The target is the mannose-specific EIIA component of a sugar phosphotransferase system from Lactobacillaceae, and the binder is a nanobody. Every structure and outcome here comes from a computer prediction of the interface, and none has been checked by experiment.

The target sequence is MLAFVVVSHGSFAQGVVDSSYMIFGKQDKVQTVTFQLDEEPNELADKLAAAVARFDADDQVLFLVDLWGGSPFNAASRIVAEHTERMGLITGLNLPMLIEAYTVRDKPIDEVIAHLEETGKIGIKHLKLLQDDGEDEPL

The starting nanobody is QVQLQESGGGLVQPGGSLRLSCAASGSVSRILLMGWYRQAPGKQRELVAAIDSDGVTDYADSVKGRFTISRDNAKNTVYLQMNSLKPEDTAVYYCTAITESSPTFYWGQGTQVTVSS

Co-folded model of the target and the binder:
């Protein structure tokens, strides 16, 4: 089964998971990990290892991470590097991405990742007003 | 656009030591992770040691206490100090890196380490 570890600086991971449950309902095999201001990077690494250990050994694991290159990314990437056959990592975590992860989690992990990279972007829209004469401002 | 160059491999007797180096070159703004994998004949590639940009290290159980990973940030270089070498450590050792600018693991060409009487 595809399991999720949702990890962020501060409580964002908890907040986005809570919001996802309001919309989609409670999900199995979802762990949240937060990196707090007063924590050391090795404490974060221990929390991520513990979260992964709660899953079954044959589960695939996708890390959903807030930012590329931050301490949550660093710690998760080291775990993924050890288990590249069954683990993956995607950054830019947002609510549309997480909700879509629940809907496609029955697919192979590499297909899920590719799908989420697109889905995480398409929810970002600028509301534009159209002019009567039909002339649009170029981007 | 990042290239990794390993050096320091060779033939050594059991109980001996080697120091591997891996230098990153090219357009390298920040390295997030550097590490070493190894592959012995007929075996799968396995993680040996890694160090991230926070300085956190990780080691395979089979090398703990014998190997030490370190980095020189000024030279974009990672080192693997390999002490108390055993025949079981014989493998091709590959350097790897993740950078801030690319989602891809970069890999070196590998350096042979042979531990034999």
């Amino acid at each position: 089964m595809l399991a999720f570890v949702v990890v962020s600086h501060g409580s964002f991971a908890q907040g986005v998971v809570d919001s996802s449950y309001m919309i989609f309902g409670k999900q199995d095999k979802v762990q949240t990990v937060t990196f707090q201001l007063d924590e050391e990077p090795n404490e974060l690494a221990d929390k991520l290892a513990a979260a992964v250990a709660r899953f079954d050994a044959d589960d695939q694991v996708l890390f959903l991470v807030d930012l590329w290159g931050g301490s949550p990314f660093n710690a998760a990437s080291r775990i993924v590097a050890e288990h590249t056959e069954r683990m993956g990592l995607i950054t830019g975590l947002n609510l549309p991405m997480l909700i879509e992860a629940y809907t496609v989690r029955d697919k192979p992990i590499d297909e899920v990742i590719a799908h989420l990279e697109e889905t995480g972007k398409i929810g970002i829209k600028h509301l534009k007003l159209l002019q009567d004469d039909g002339e649009d401002e170029p981007l | 656009q990042v290239q990794l160059q390993e050096s320091g491999g060779g033939l050594v007797q059991p109980g001996g030591s080697l120091r591997l180096s891996c230098a990153a070159s090219g357009s390298v703004s920040r390295i997030l992770l550097m590490g070493w994998y190894r592959q012995a004949p007929g075996k799968q590639r396995e993680l040996v040691a890694a160090i991230d940009s926070d300085g956190v290290t990780d080691y395979a159980d089979s090398v703990k206490g014998r190997f030490t990973i370190s980095r020189d940030n000024a030279k974009n270089t990672v080192y693997l100090q390999m002490n108390s070498l055993k025949p079981e450590d014989t493998a091709v050792y590959y350097c790897t890196a993740i950078t801030e600018s690319s989602p891809t693991f970069y890999w070196g060409q590998g350096t042979q380490v042979t531990v034999s009487s």

Residues are numbered sequentially along each chain, without an antibody numbering scheme. The nanobody sits against a helical face of the target and a neighbouring loop. In CDR1, Leu32 rests on the target's Trp68, Gly69 and Phe73, and Leu33 on its Arg78. CDR2 covers the target's Pro41, Ser71, Asn74 and Arg78, while CDR3 runs past Trp68. From the framework, Tyr37 hydrogen-bonds to the backbone of the target's Ala81, and Leu47 lies against its Glu82.

Each candidate mutates the template, meaning the best design so far, and is compared with it.

What does V56D do, given that the binder's Val56 lies against the target's Pro41 and Arg78? Predicted binding is weaker, and the template stays. The candidate has no reliable pose, so its contacts are unknown. Aspartate could in principle pair with arginine, but the nonpolar contact it gives up may matter more.

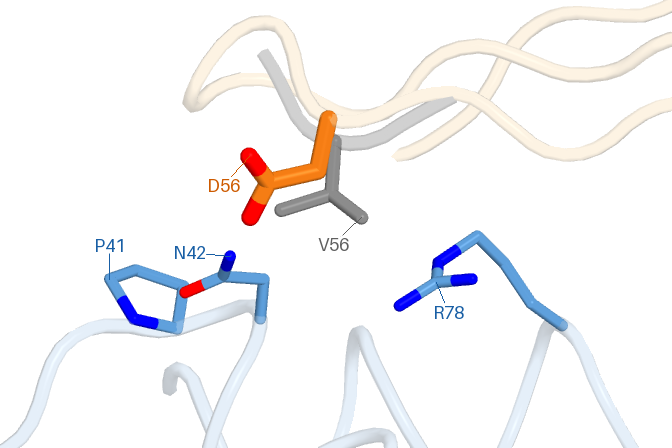
V56D is overlaid on the template's pose near Pro41, Asn42 and Arg78, with the old side chain gray, the new one orange and target residues blue. Here and below, any dashes link polar atoms that lie close in one sampled model; only those that persist from model to model count as bonds in the text.

How do D54Y and I98M fare together? The binder's Asp54 touches the target's Pro41 and hydrogen-bonds to Ser71 and Asn74, while its Ile98 contacts Phe73. The predicted effect is negative, with no dependable pose. A tyrosine ring probably cannot reproduce aspartate's compact hydrogen bonds, although the methionine may also contribute.

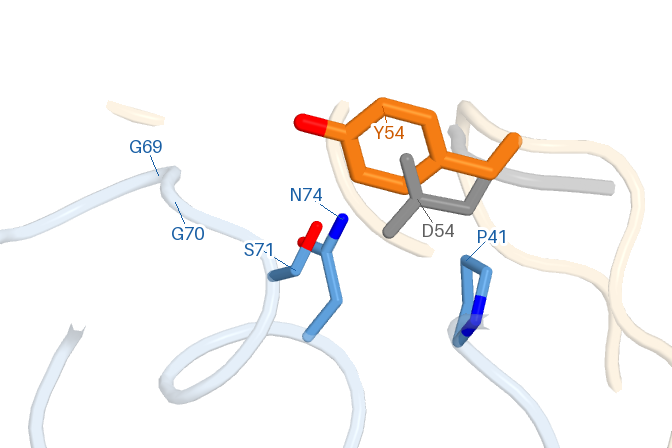
D54Y is overlaid on the template's pose near Pro41, Ser71 and Asn74.

What about D52T with S53A? The binder's Asp52 lies against the target's Asn74 and forms a salt bridge with Arg78, and its Ser53 hydrogen-bonds to Asn74. This candidate is a poorer predicted binder and cannot be placed with confidence. Threonine lacks the charge and alanine the hydroxyl, so either loss could be responsible.

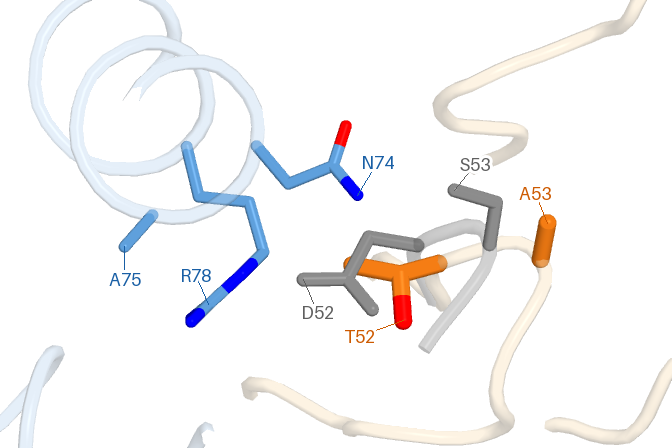
D52T and S53A are overlaid on the template's pose near Asn74 and Arg78.

What follows from D58T and P103S, when the binder's Asp58 sits near the target's similarly charged Glu82 and its Pro103 rests on Trp68? Predicted binding is much stronger, and this becomes the template. Thr58 hydrogen-bonds to the target's Arg78, Ser103 keeps the Trp68 contact, and the binder's Leu47 now also reaches Ala81. Trading charge repulsion for a hydrogen bond is a plausible reason, but the two mutations share the credit.

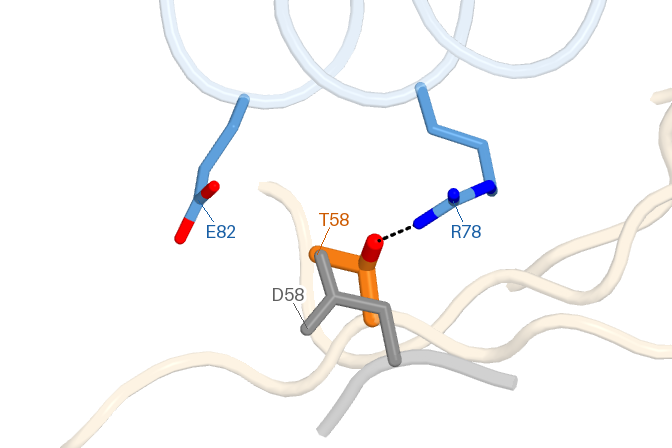
D58T is shown with the target's Arg78 and Glu82.

How does this template respond to V56E and E100F? Its Val56 now touches the target's Pro41, Asn42 and Arg78, and its Glu100 makes a backbone hydrogen bond to Trp68. The predicted effect is strongly negative, and no reliable pose emerges. As with V56D, an acid may suit position 56 badly, though the bulky phenylalanine could also disturb CDR3.

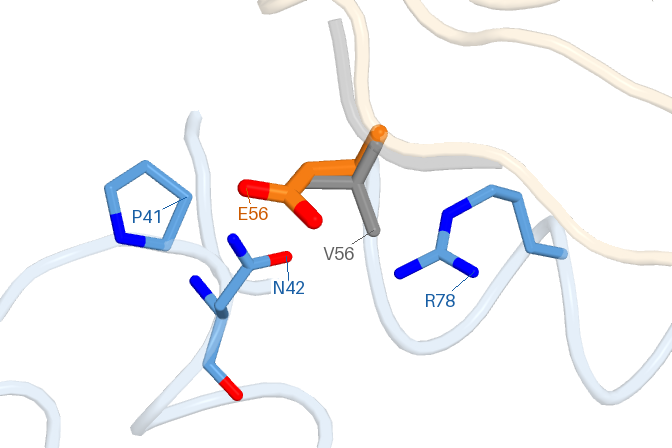
V56E is overlaid on the template's pose near Pro41, Asn42 and Arg78.

What happens with D54I and T58E, where the binder's Asp54 hydrogen-bonds to the target's Ser71 and Asn74, and its Thr58 to Arg78? The result is a far poorer predicted binder with an uncertain pose. Isoleucine's side chain cannot hydrogen-bond, and glutamate returns a negative charge to the neighbourhood of the target's Glu82. Both are plausible costs.

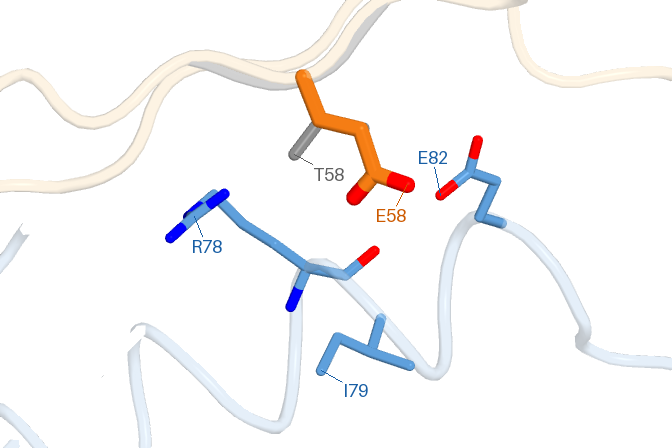
T58E is overlaid on the template's pose near Arg78 and Glu82.

And Y59L, at a binder tyrosine that only grazes the target's Glu82? Predicted binding is stronger, so Leu59 joins the template. The leucine is just as marginal to the interface, and the contacts do not explain the gain.

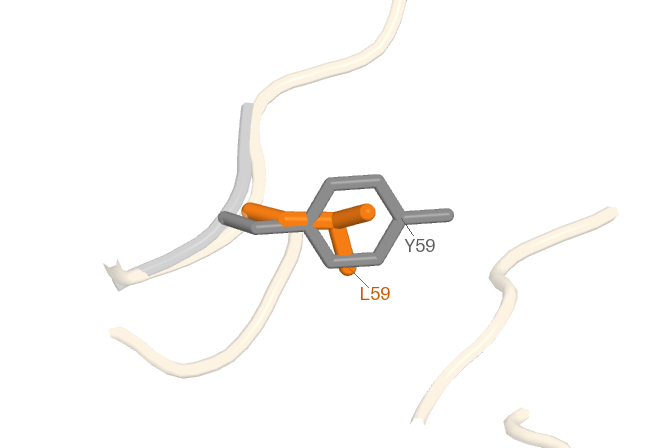
Y59L is shown with no target residue close enough to draw.

What comes of L33N with D54E? The binder's Leu33 leans on the target's Arg78, and its Asp54 bonds to Ser71 and Asn74. Predicted binding is much weaker. Glutamate keeps the charge, but its extra carbon may misplace the hydrogen-bonding group, while asparagine gives up leucine's nonpolar surface. Without a trustworthy pose, both explanations remain conjecture.

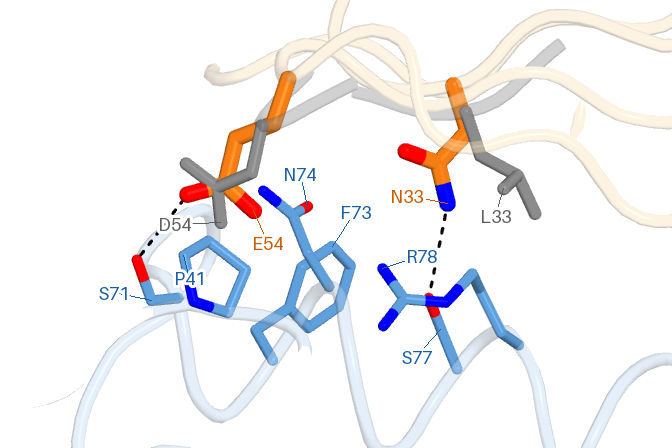
D54E and L33N are shown with target residues including Ser71, Asn74 and Arg78.

Where do T58D and S102V lead? The binder's Thr58 hydrogen-bonds to the target's Arg78 and touches Glu82, while its Ser102 just brushes Trp68. The predicted effect is negative, even though Asp58 forms a salt bridge with Arg78. Val102 remains at the fringe. Repulsion from the target's Glu82 may offset the new bridge, though the valine cannot be ruled out.

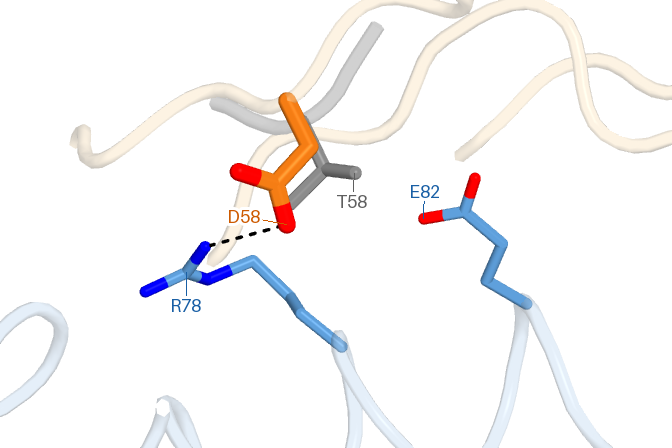
T58D is shown with the target's Arg78 and Glu82.

How about L32M and D52E, with the binder's Leu32 on the target's Trp68, Gly69 and Phe73, and its Asp52 paired with Arg78? This is a much poorer predicted binder, with no settled pose. Both mutations keep the general chemistry but lengthen the side chain, which suggests that at least one site needs a particular shape.

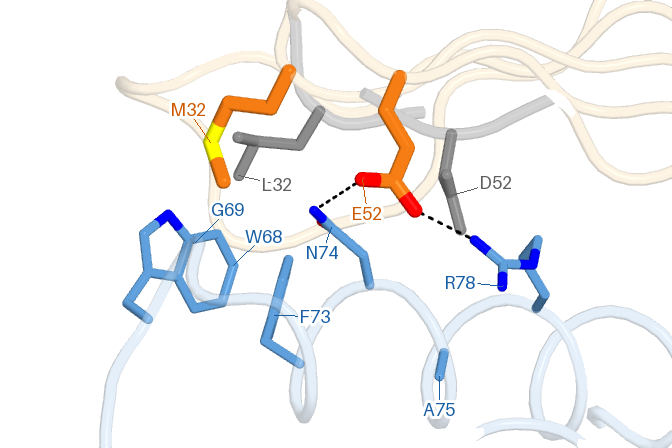
L32M and D52E are shown with target residues including Trp68, Phe73, Asn74 and Arg78.

What does E100Q do alone, at a binder residue whose backbone hydrogen-bonds to the target's Trp68? Predicted binding is essentially unchanged, and the template stays. Gln100 keeps that bond and adds one to the backbone of Trp68. An amide can donate a hydrogen bond where a carboxylate cannot, but this brings no clear gain here.

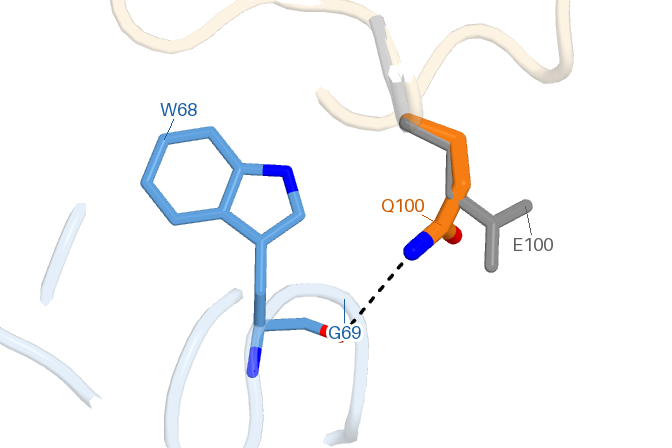
E100Q is shown with the target's Trp68 and Gly69.

And T99I, next door, where the binder's Thr99 also has a backbone hydrogen bond to the target's Trp68? The predicted effect is neutral, and the mutation is not kept. Ile99 makes only slight contact with Trp68, so the threonine's bond seems dispensable in this template.

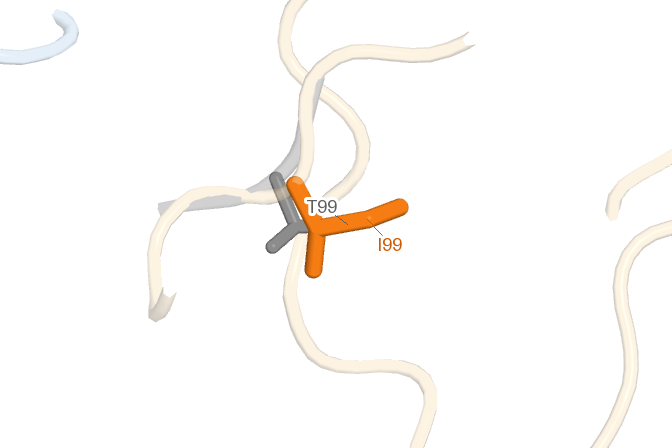
T99I is shown with no target residue near enough to draw.

What if I98T accompanies E100Q? In this template the binder's Ile98 rests on the target's Trp68, and Glu100 bonds to it through the backbone. The candidate is a better predicted binder, and both mutations carry forward. Thr98 has no persistent target contact, and Gln100 again adds its hydrogen bond. The binder's Leu33 gains the target's Ser77, while its Ser103 slips off Trp68. Since E100Q alone was neutral, I98T seems to make the difference, alone or with the glutamine, perhaps by letting the loops settle differently.

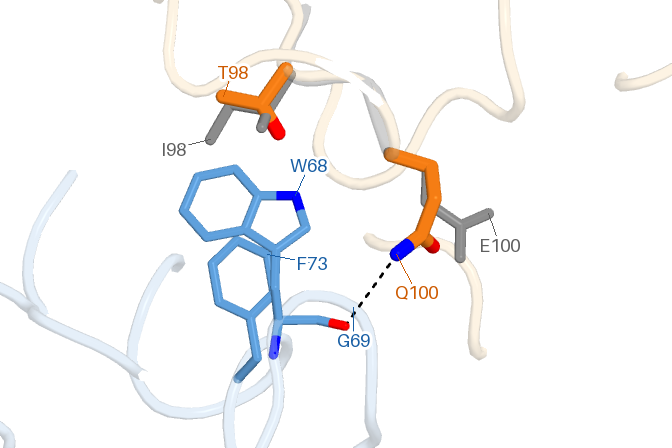
E100Q and I98T are shown with the target's Trp68, Gly69 and Phe73.

What then of Q100E and S103P, which restore two starting residues? The binder's Gln100 has its hydrogen bonds to the target's Trp68, which Ser103 hardly reaches. Predicted binding is weaker. Glu100 keeps only the bond from its own backbone, and Pro103 rests on Trp68 again. The lost bond may matter alongside Thr98, or proline may constrain the loop unfavorably.

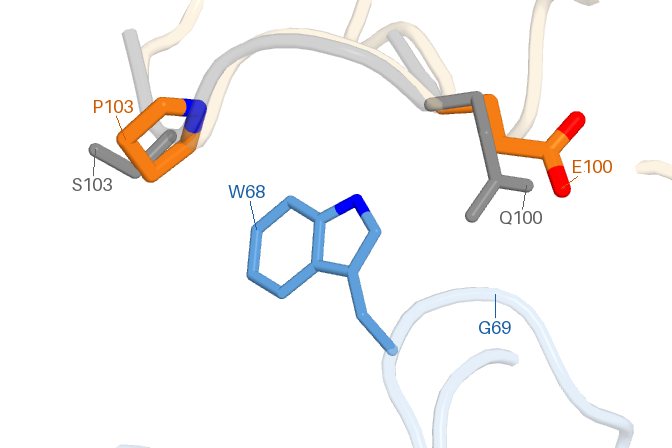
Q100E and S103P are shown with the target's Trp68 and Gly69.

How do L33Y and D52A play out, when the binder's Leu33 lies on the target's Ser77 and Arg78, and its Asp52 forms the salt bridge to Arg78? The predicted effect is sharply negative, and the pose is unreliable. Alanine removes the charge partner and tyrosine may crowd the helix, so the arginine is probably disturbed from two sides.

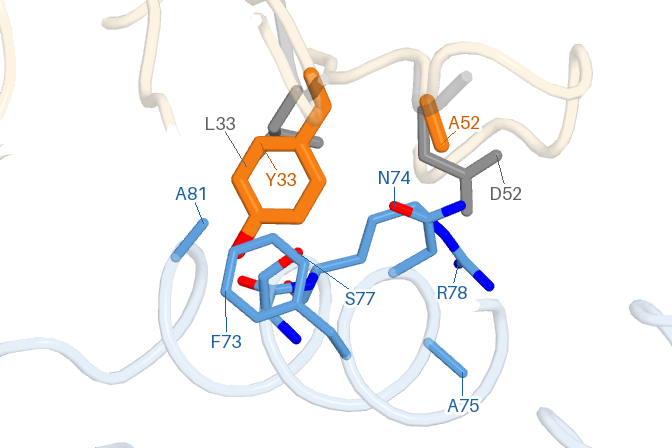
D52A and L33Y are overlaid on the template's pose near Asn74, Ser77 and Arg78.

What does V56S do to the binder's fit against the target's Pro41, Asn42 and Arg78? It gives a poorer predicted binder. Ser56 only skims all three, although the binder's Ser103 regains Trp68. Serine is uncharged, so taken with the two acids tried here, this suggests that valine's nonpolar bulk is what counts.

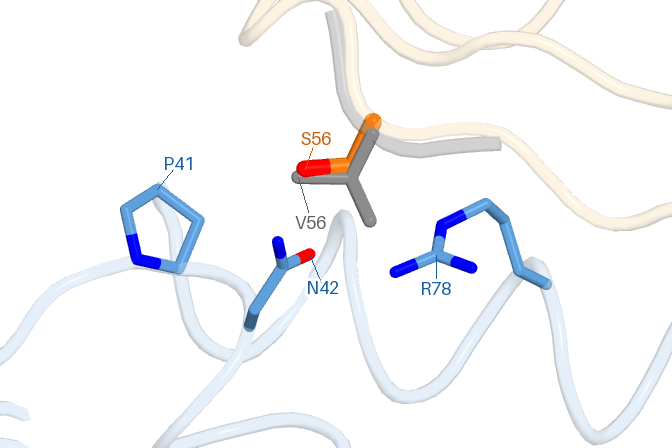
V56S is shown with the target's Pro41, Asn42 and Arg78.

What about S53Y and Q100L, where the binder's Ser53 hydrogen-bonds to the target's Asn74 and its Gln100 to Trp68? Predicted binding is far weaker, with no credible pose. Tyrosine may be too large for serine's place, and leucine cannot supply glutamine's side-chain bond. Their effects cannot be separated.

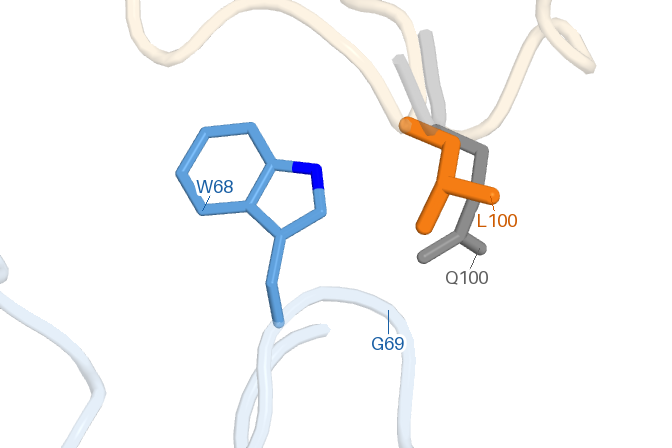
Q100L is overlaid on the template's pose near Trp68 and Gly69.

How do T58Y and T99F fare? The binder's Thr58 touches and hydrogen-bonds to the target's Arg78, and its Thr99 has the backbone bond to Trp68. The candidate is a much poorer predicted binder. Tyr58 lies against the target's Glu82 and bonds to it instead of Arg78, while Phe99 keeps the backbone bond. Losing the arginine may be the cost, though either ring could be hard to accommodate.

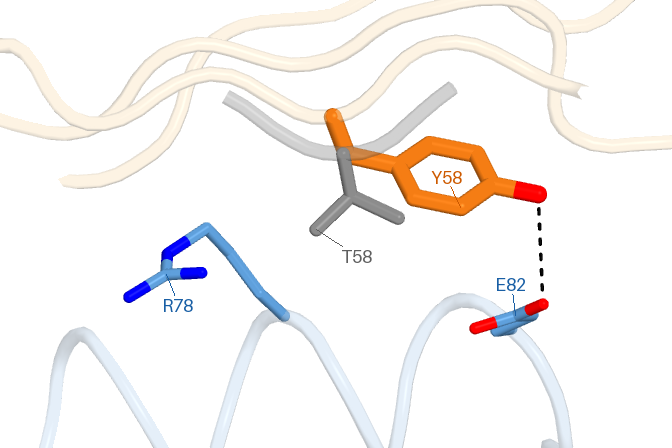
T58Y is shown with the target's Arg78 and Glu82.

The best design overall carries D58T, Y59L, I98T, E100Q and P103S. It has a confidently modelled interface, and its predicted binding is much stronger than that of the starting nanobody.

Its sequence is QVQLQESGGGLVQPGGSLRLSCAASGSVSRILLMGWYRQAPGKQRELVAAIDSDGVTTLADSVKGRFTISRDNAKNTVYLQMNSLKPEDTAVYYCTATTQSSSTFYWGQGTQVTVSS

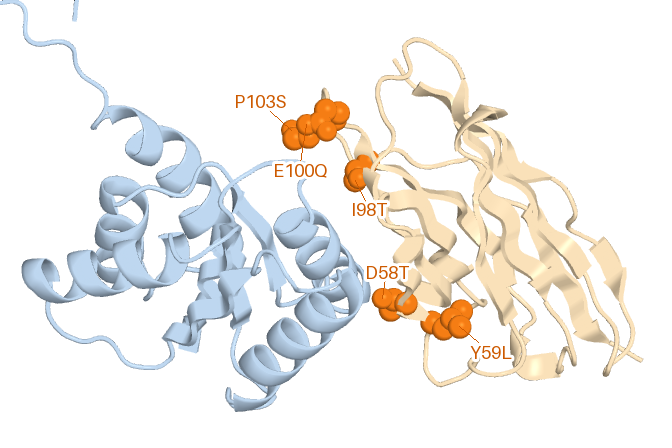
The final complex shows the target in pale blue, the binder in pale orange and the side chains that differ from the start as orange spheres.

The predictions favor a binder that surrounds the target's Arg78, with a short acid at position 52, leucine at 33, valine at 56 and a small neutral hydroxyl at 58. They favor the compact polar pair Ser53 and Asp54 facing the target's Asn74 and Ser71. The binder's Leu32 covers the target's Trp68 and Phe73, and its Tyr37 and Leu47 meet Ala81, though these two were never varied. In CDR3, the preference is for Thr98 together with Gln100, which hydrogen-bonds to the target's Trp68, and serine at 103. Leucine is favored at 59 despite having little contact.

The predictions argue against an acid at binder position 58 near the target's Glu82, polar replacements for Val56, and longer or bulkier side chains at 52 to 54. Most of these lessons come from paired mutations, so they are less certain than those from single changes at 56 and 59.